# A nanobody against a Bacteroidales virulence protein

The starting design was a nanobody of 121 residues, placed across a helical region and an adjoining loop of a virulence protein from Bacteroidales. All structures and binding outcomes described here were predicted by computation, and none was measured in an assay.

Target sequence, possibly one domain of the protein: MERAIITISENGRVNIPSDNVWMSEIELVELFGVIAPTLRAAIRAIYKNGVFCSATTQRCDLATPASWATYYNLEVVITLAFRLKTYEANLIRQKVLEGICQRKESEISILLSFGSIGRRIFPKGL

Starting nanobody: QLQLVESGGGLVQAGGSMRLSCAASGTFTIIFMGWHRQAPGKQRELVARIAGGDTYYDDSVKGRFTISRDNTKNTVYLQMNSLKVEDTAVYYCAAKLDYPEGDDDDDGLYWGQGTQVTVSS

Modelled complex:
């Protein structure tokens, strides 16, 4: 099945594809820098309260007969980033928050460029 | 904790039909269910799989077997038509939870005990 994954480069740059993100347990273990039991416990926690619908947030690659691999969509992956305590999770959280806040900072930068004596450096998101 | 109970197997003549059932017990959310089979002296092989309305069939059974699921009963069915002698095997139900419960080191994949299907010529 055609899909994209989130990556963290050697320099710590996070790439979050615009759509079609589906990631397996193995890919999530590598992404977040955790062991499988830690990842499974986090997944258990976010599904146990019924917040996520499994039918829309998970899928199986039905054409891979040797594995019952489960793939988790972007919503699950981002939720894991906000639950896990690793450096990698923090990098992903900062990238997500940066993207959410970028419109406001761009508007502030445009105003400062037209109306101020000097430039202000954008505050970095958390 | 998840228990899978297969039923419906037995003896059938070639060209006949049979329906297998697999009921899951407990309060688990099951996202994927399927059927595997193991003929004497052979490795267990995937027969059919169902997930979220999508289905997969091994080429050897495509067009003859139909997998379906009743989510209100957590039950999966395998309708087997035009049975051949080579379909003779122990059929195993398999299921995967959306999250594992307890001390789960088995990748979340659970198996039934199997039901024998024998197709006579």
């Amino acid at each position: 099945m055609e899909r994209a994954i989130i990556t963290i480069s050697e320099n710590g740059r996070v790439n979050i594809p615009s759509d079609n993100v589906w990631m397996s347990e193995i890919e999530l273990v590598e992404l977040f820098g955790v062991i499988a039991p830690t990842l499974r416990a986090a997944i258990r926690a976010i599904y146990k309260n019924g917040v996520f619908c499994s039918a829309t947030t998970q899928r199986c690659d039905l054409a891979t007969p040797a594995s019952w691999a489960t793939y988790y969509n972007l919503e699950v992956v981002i939720t894991l980033a906000f639950r896990l305590k690793t450096y990698e999770a923090n990098l992903i959280r900062q990238k997500v928050l940066e993207g959410i806040c970028q419109r406001k900072e761009s508007e502030i930068s445009i105003l400062l460029s037209f109306g101020s004596i000097g430039r202000r450096i954008f505050p970095k998101g958390l | 904790q998840l228990q899978l109970v297969e039923s419906g197997g037995g003896l059938v003549q070639a060209g006949g039909s049979m329906r297998l059932s697999c009921a899951a017990s407990g309060t688990f959310t099951i996202i994927f269910m399927g059927w595997h089979r193991q003929a004497p002296g052979k490795q267990r092989e995937l027969v059919a799989r169902i997930a979220g309305g999508d289905t997969y069939y091994d080429d050897s059974v495509k067009g003859r077997f139909t997998i379906s699921r009743d989510n209100t009963k957590n039950t999966v069915y395998l309708q087997m038509n035009s049975l051949k002698v080579e379909d003779t095997a122990v059929y195993y139900c398999a299921a995967k939870l959306d999250y594992p419960e307890g001390d789960d080191d088995d990748d979340g994949l659970y198996w039934g005990q199997g039901t024998q299907v024998t197709v006579s010529s």

Numbering is sequential along each chain and follows no antibody scheme. In the target loop, W68 was surrounded by binder residues F32 of CDR1, H36 of the framework, R49 of CDR2, and A94, K96 and L109 of CDR3. The binder's R49 and K96 also hydrogen-bonded to the loop's backbone, while its A51 and Y56 lay against target L62. Further along CDR3, the stretch from D98 to D104 reached the helical residues R40, R44, Y47 and S54 of the target.

Each mutant was built on the best design so far, called the reference, and compared with it.

## The binding face across the CDRs

With G34Y in place, the binder was predicted to underperform the reference. G34 of CDR1 had only grazed target W68, and the mutant could not be placed reliably. A tyrosine may have needed more room than the glycine site offered.

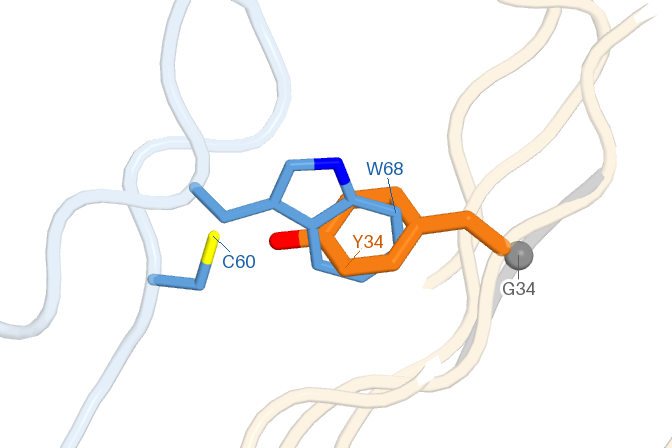
G34Y laid onto the earlier pose near target C60 and W68, with the old residue in gray, the new one in orange and target residues in blue. Here and below, any dashes link polar atoms that lie close in one sampled model; a bond that most other predictions lack is treated as absent in the text.

Together, I31L, R49Y and Y99D rendered the binder less potent in predicted binding. I31 had made only marginal contact, but R49 had bonded to the target backbone at T64, P65 and S67, and Y99 had rested on target R44 and Y47. Tyrosine could hardly have reproduced arginine's spread of hydrogen-bond donors, although with simultaneous edits and no trustworthy pose, the loss could not be assigned.

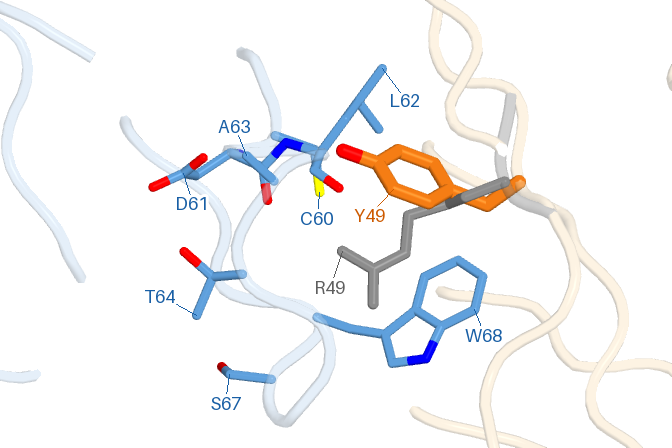
R49Y laid onto the earlier pose, beside target residues including L62, T64, S67 and W68.

The model indicated that Y56V, K96A and L109F jointly weakened the interface. In the reference, Y56 covered target L62 and A63, while K96 and L109 met target W68, the lysine also bonding to its backbone. The mutant's placement was uncertain. Shorter side chains at 56 and 96 may have given up contact, but the edits' separate effects were unresolved.

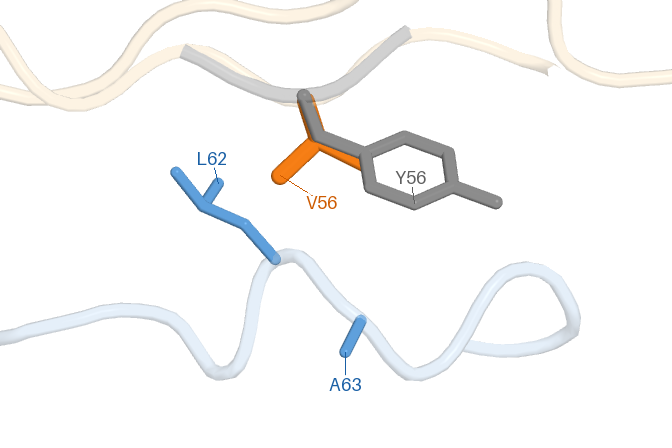
Y56V laid onto the earlier pose, beside target L62 and A63.

For predicted binding to the target, D107Y was roughly neutral, and it was not kept. D107 of CDR3 had just brushed target R40, which suggested that this design depended little on it. No dependable pose showed what the tyrosine did.

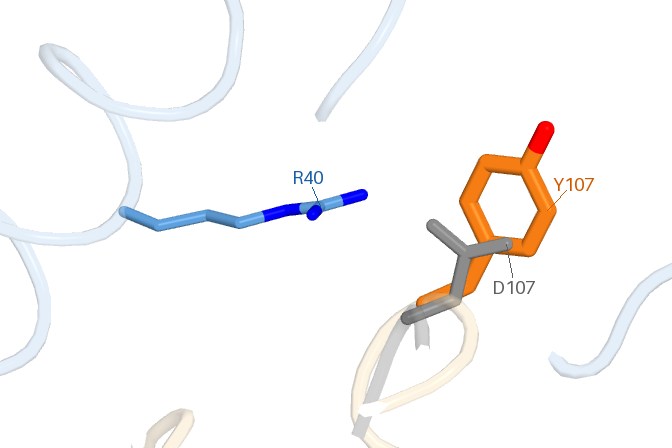
D107Y beside target R40.

The binder with R49H, Y99H and G102A was a weaker predicted hit than the reference, which therefore remained the starting design. Histidine was probably too short to reach the backbone groups held by R49, and it offered target R44 and Y47 a smaller ring than Y99 had. Alanine might also have constrained the backbone through which G102 bonded to target R44. The mutant gave no convincing pose to distinguish these possibilities.

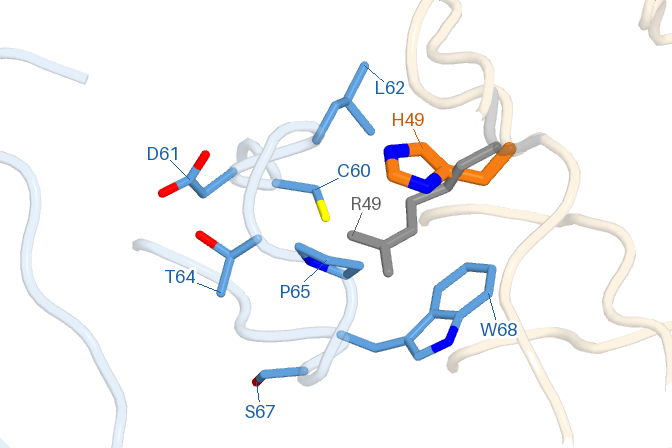
R49H laid onto the earlier pose, beside target residues including T64, P65, S67 and W68.

## CDR1, CDR3 and the surroundings of target W68

With F32M, D98P and P100Y in place, the binder appeared in the model to outbind the reference, and it became the new reference. M32 kept the phenylalanine's contacts with target C60 and W68 and added L62. P98 lay against target S54 and Q58, replacing a backbone hydrogen bond to Q58 with packing. Y100 met target R44, Y47 and K48, whereas the proline had touched R40 and bonded through its backbone to R44.

The pose also shifted. Binder T29, I31 and K96 gained contact with target A55, R59 and C60 respectively, while binder Y99 left target Y47. A flexible methionine and a proline that stiffened CDR3 could both have helped, but this mutant alone could not apportion the gain.

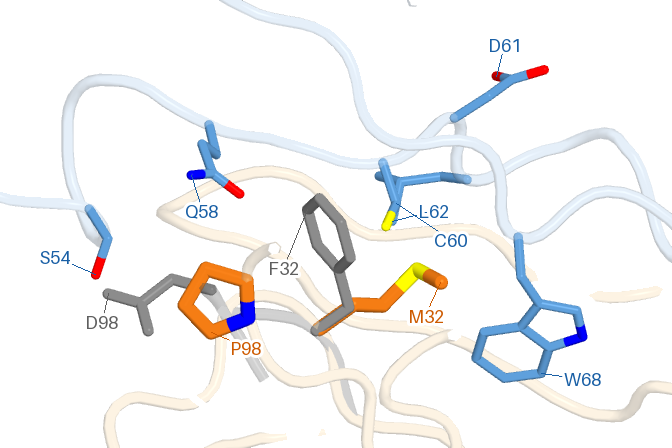
F32M and D98P, with the old binder laid onto the new pose, near target S54, Q58, C60, D61, L62 and W68.

A94M rendered the binder neither more nor less potent in the prediction, so alanine stayed. Both side chains touched target W68. Nearby, binder R49 exchanged a backbone bond at target S67 for one at L62, binder A51 lost contact with L62, and binder K96 lost its bond to W68. The added bulk seemed to rearrange its neighbors without net benefit.

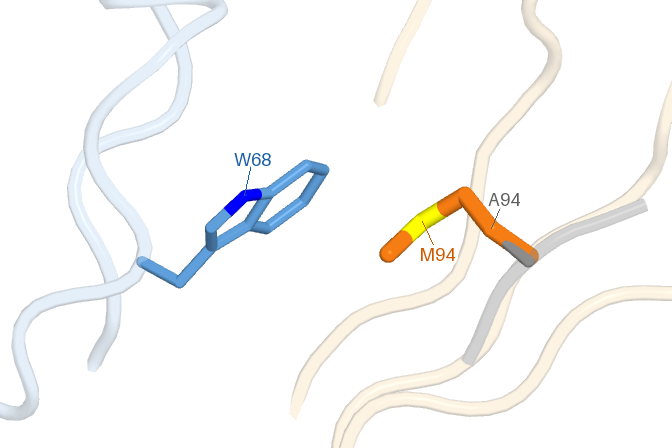
A94M beside target W68.

According to the model, I31L on its own strengthened the interface, and it was carried forward. Both isomers lay against target Q58, R59 and C60, so the contacts did not explain the gain. Leucine, which branches further from the backbone, may have fitted that surface more comfortably. Its earlier appearance in a losing combination, on a different reference, had been a poor guide to its effect here.

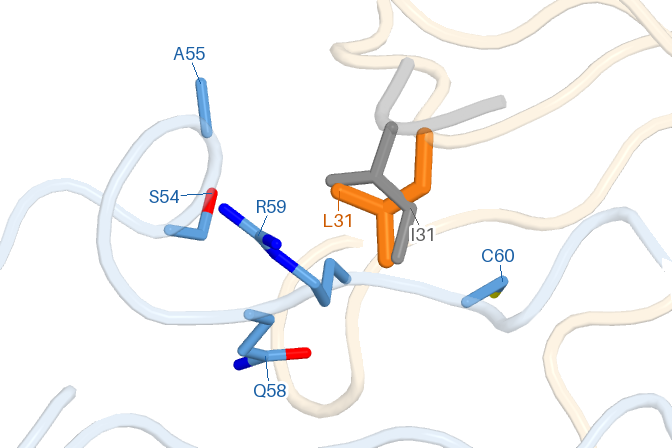
I31L near target S54, A55, Q58, R59 and C60.

For computed binding, L109F alone was detrimental, and leucine was retained. Either side chain reached target W68 from CDR3, and the phenylalanine found no new partner. Although aromatic rings often pair well, a rigid ring may have suited this approach to the tryptophan less than a smaller aliphatic group did.

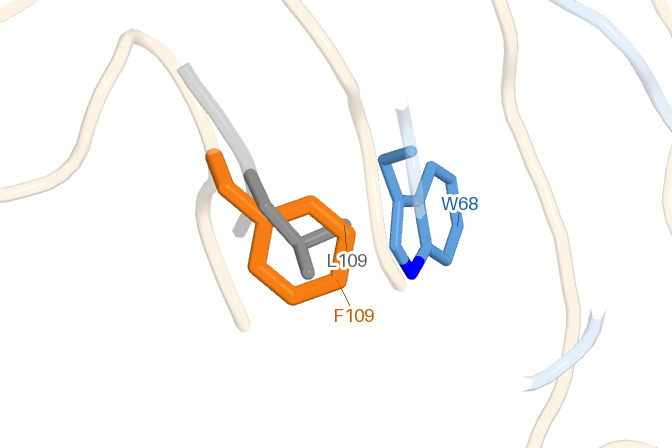
L109F beside target W68.

The binder with M32F, which restored the starting residue, was a far weaker predicted hit than the reference. Phenylalanine still touched target C60 and L62 but lost W68, and binder A94 lost W68 as well. The ring had reached W68 in the starting design, so it may have fitted poorly in the shifted pose. Methionine stayed.

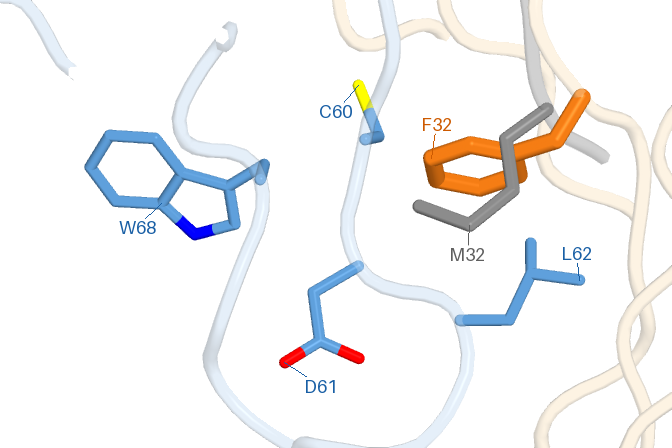
M32F among target C60, D61, L62 and W68.

## The helical patch and the loop backbone

With Y100P in place, another return to a starting residue, the binder was predicted to outbind the reference and replaced it. Proline kept contact with target R44 and Y47 while giving up K48, and neighboring binder Y99 gained a hydrogen bond to the backbone of target R40. Proline may have held CDR3 in a shape that positioned Y99 better. The result suggested that the earlier triple mutant had advanced despite its tyrosine at 100.

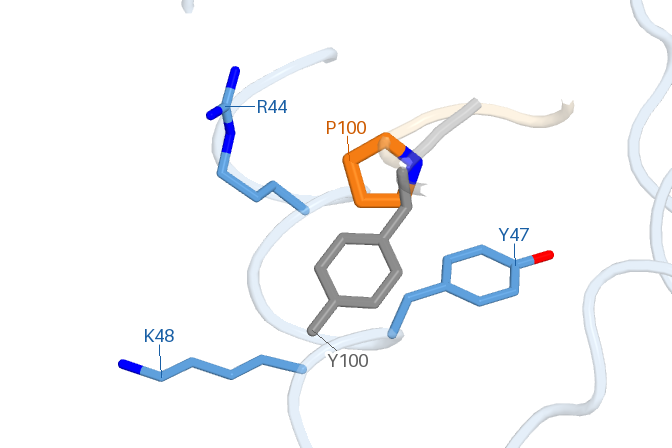
Y100P beside target R44, Y47 and K48.

R49K left the binder's predicted potency about the same and was not adopted. Like arginine, lysine bonded to the target backbone at D61, T64, P65 and S67 and lay against L62 and W68. It also packed against target P65, while binder D54 gained contact with target L62 and binder Y56 lost both L62 and A63. A long, positively charged donor appeared sufficient here, consistent with the poorer combinations that had carried tyrosine or histidine.

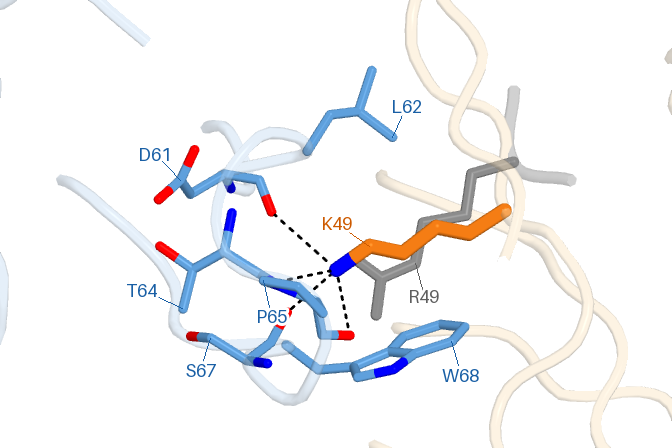
R49K among target D61, L62, T64, P65, S67 and W68.

The model indicated that Y99W weakened the interface, so tyrosine remained. Tryptophan preserved the packing against target R40, I43 and R44, the bond to the R40 backbone, and the bond from its own backbone to target Q58. It lacked the tyrosine's hydrogen bond to R44. That pointed to a role for the hydroxyl, although the larger ring may also have fitted less well.

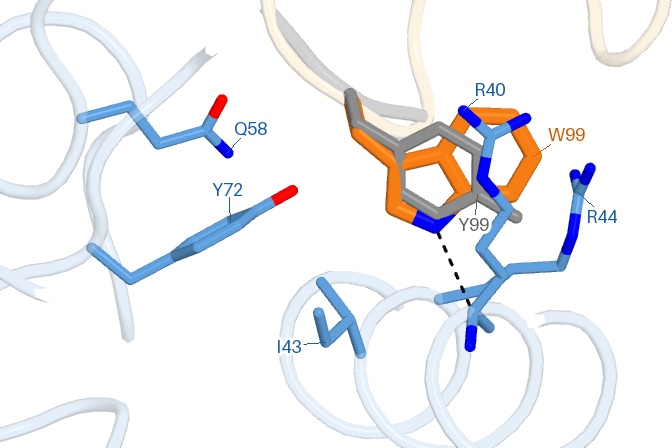
Y99W among target R40, I43, R44, Q58 and Y72.

## Side-chain size in CDR1 and at the base of CDR3

For predicted binding, M32A was about neutral, and the reference kept methionine. Alanine still touched target C60 and W68 but not L62. Binder L31 lost target C60, and binder Y56 lost target L62 and A63. Since so small a residue was tolerated, the large penalty for phenylalanine probably reflected its rigid bulk more than any special need for methionine.

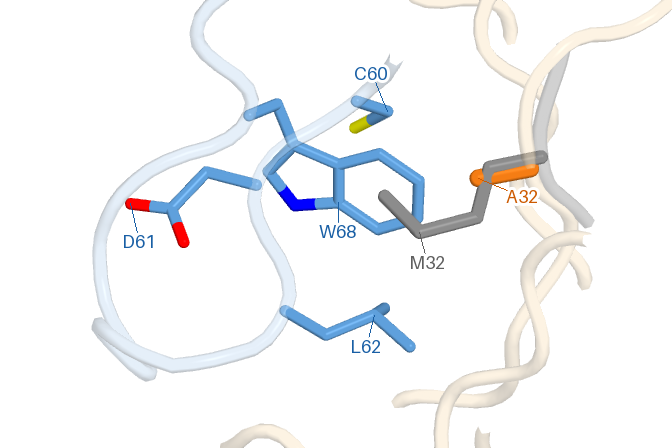
M32A near target C60, D61, L62 and W68.

The binder with F28A was a predicted hit comparable to the reference, and the edit was not retained. Neither residue at this CDR1 position made lasting contact with the target, which plausibly explained why removing a whole ring mattered so little.

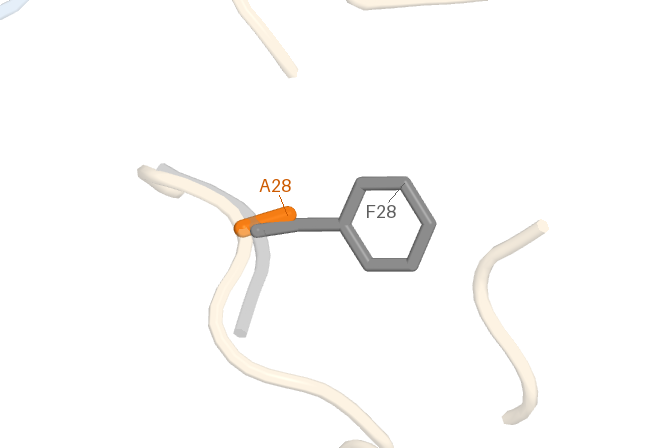
F28A, with no target residue close enough to be drawn.

With K96N in place, the binder was predicted to underperform the reference by a wide margin, and lysine stayed. Asparagine still met target C60 and W68 and bonded to the W68 backbone, and binder D103 even gained a salt bridge with target R44. The contacts therefore did not account for the loss. Lysine's positive charge or its long aliphatic stem may have supplied something that a short, neutral amide could not.

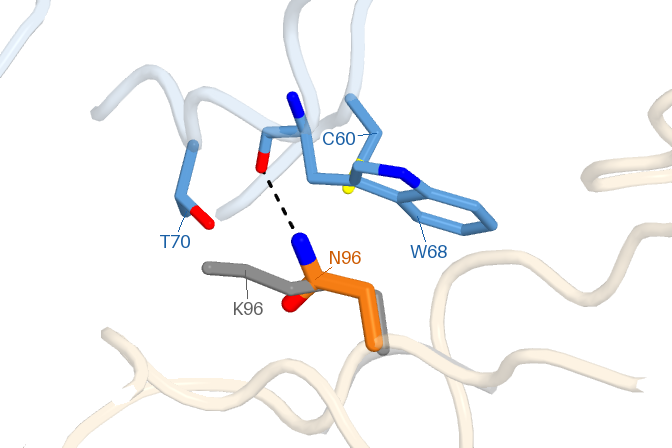
K96N near target C60, W68 and T70.

## The interface as a whole

The best design in the series was the reference established by Y100P. It differed from the start by I31L, F32M and D98P, ranked far above it in predicted binding, and had a confidently modelled interface.

Final nanobody: QLQLVESGGGLVQAGGSMRLSCAASGTFTILMMGWHRQAPGKQRELVARIAGGDTYYDDSVKGRFTISRDNTKNTVYLQMNSLKVEDTAVYYCAAKLPYPEGDDDDDGLYWGQGTQVTVSS

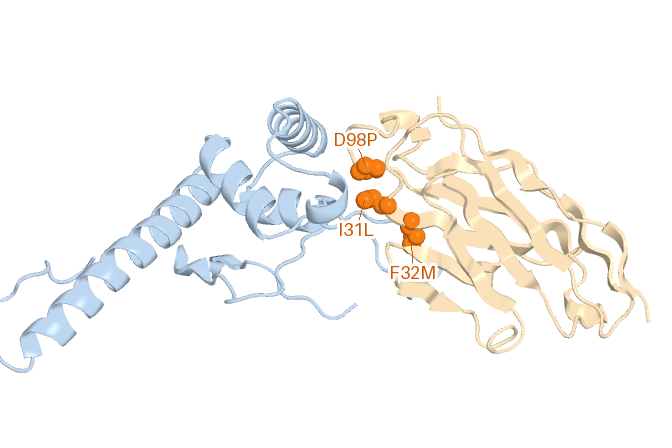
The final complex, with the target in pale blue, the binder in pale orange and the side chains that differ from the start as orange spheres.

At the target loop, the predictions favored enclosing W68 with binder M32, H36, R49, A94, K96 and L109 while supplying hydrogen bonds to the target backbone. They favored long, positive side chains at two binder positions: arginine or lysine at 49, and lysine at 96. Nearby they preferred aliphatic shapes, with leucine at 31 and 109 and either methionine or alanine at 32.

At the helical patch, the favored binder carried P98, Y99 and P100, with the tyrosine both packing and hydrogen-bonding, although D98P was never tested alone. Binder D104 formed salt bridges with target R40 and R44, and binder D107 with R40, but their worth in the final design was untested.

The predictions argued most strongly against phenylalanine at binder position 32 and asparagine at 96, and also against tyrosine at 34, phenylalanine at 109, tryptophan at 99 and tyrosine at 100. Around target W68 in particular, they favored small or flexible side chains over added aromatic bulk.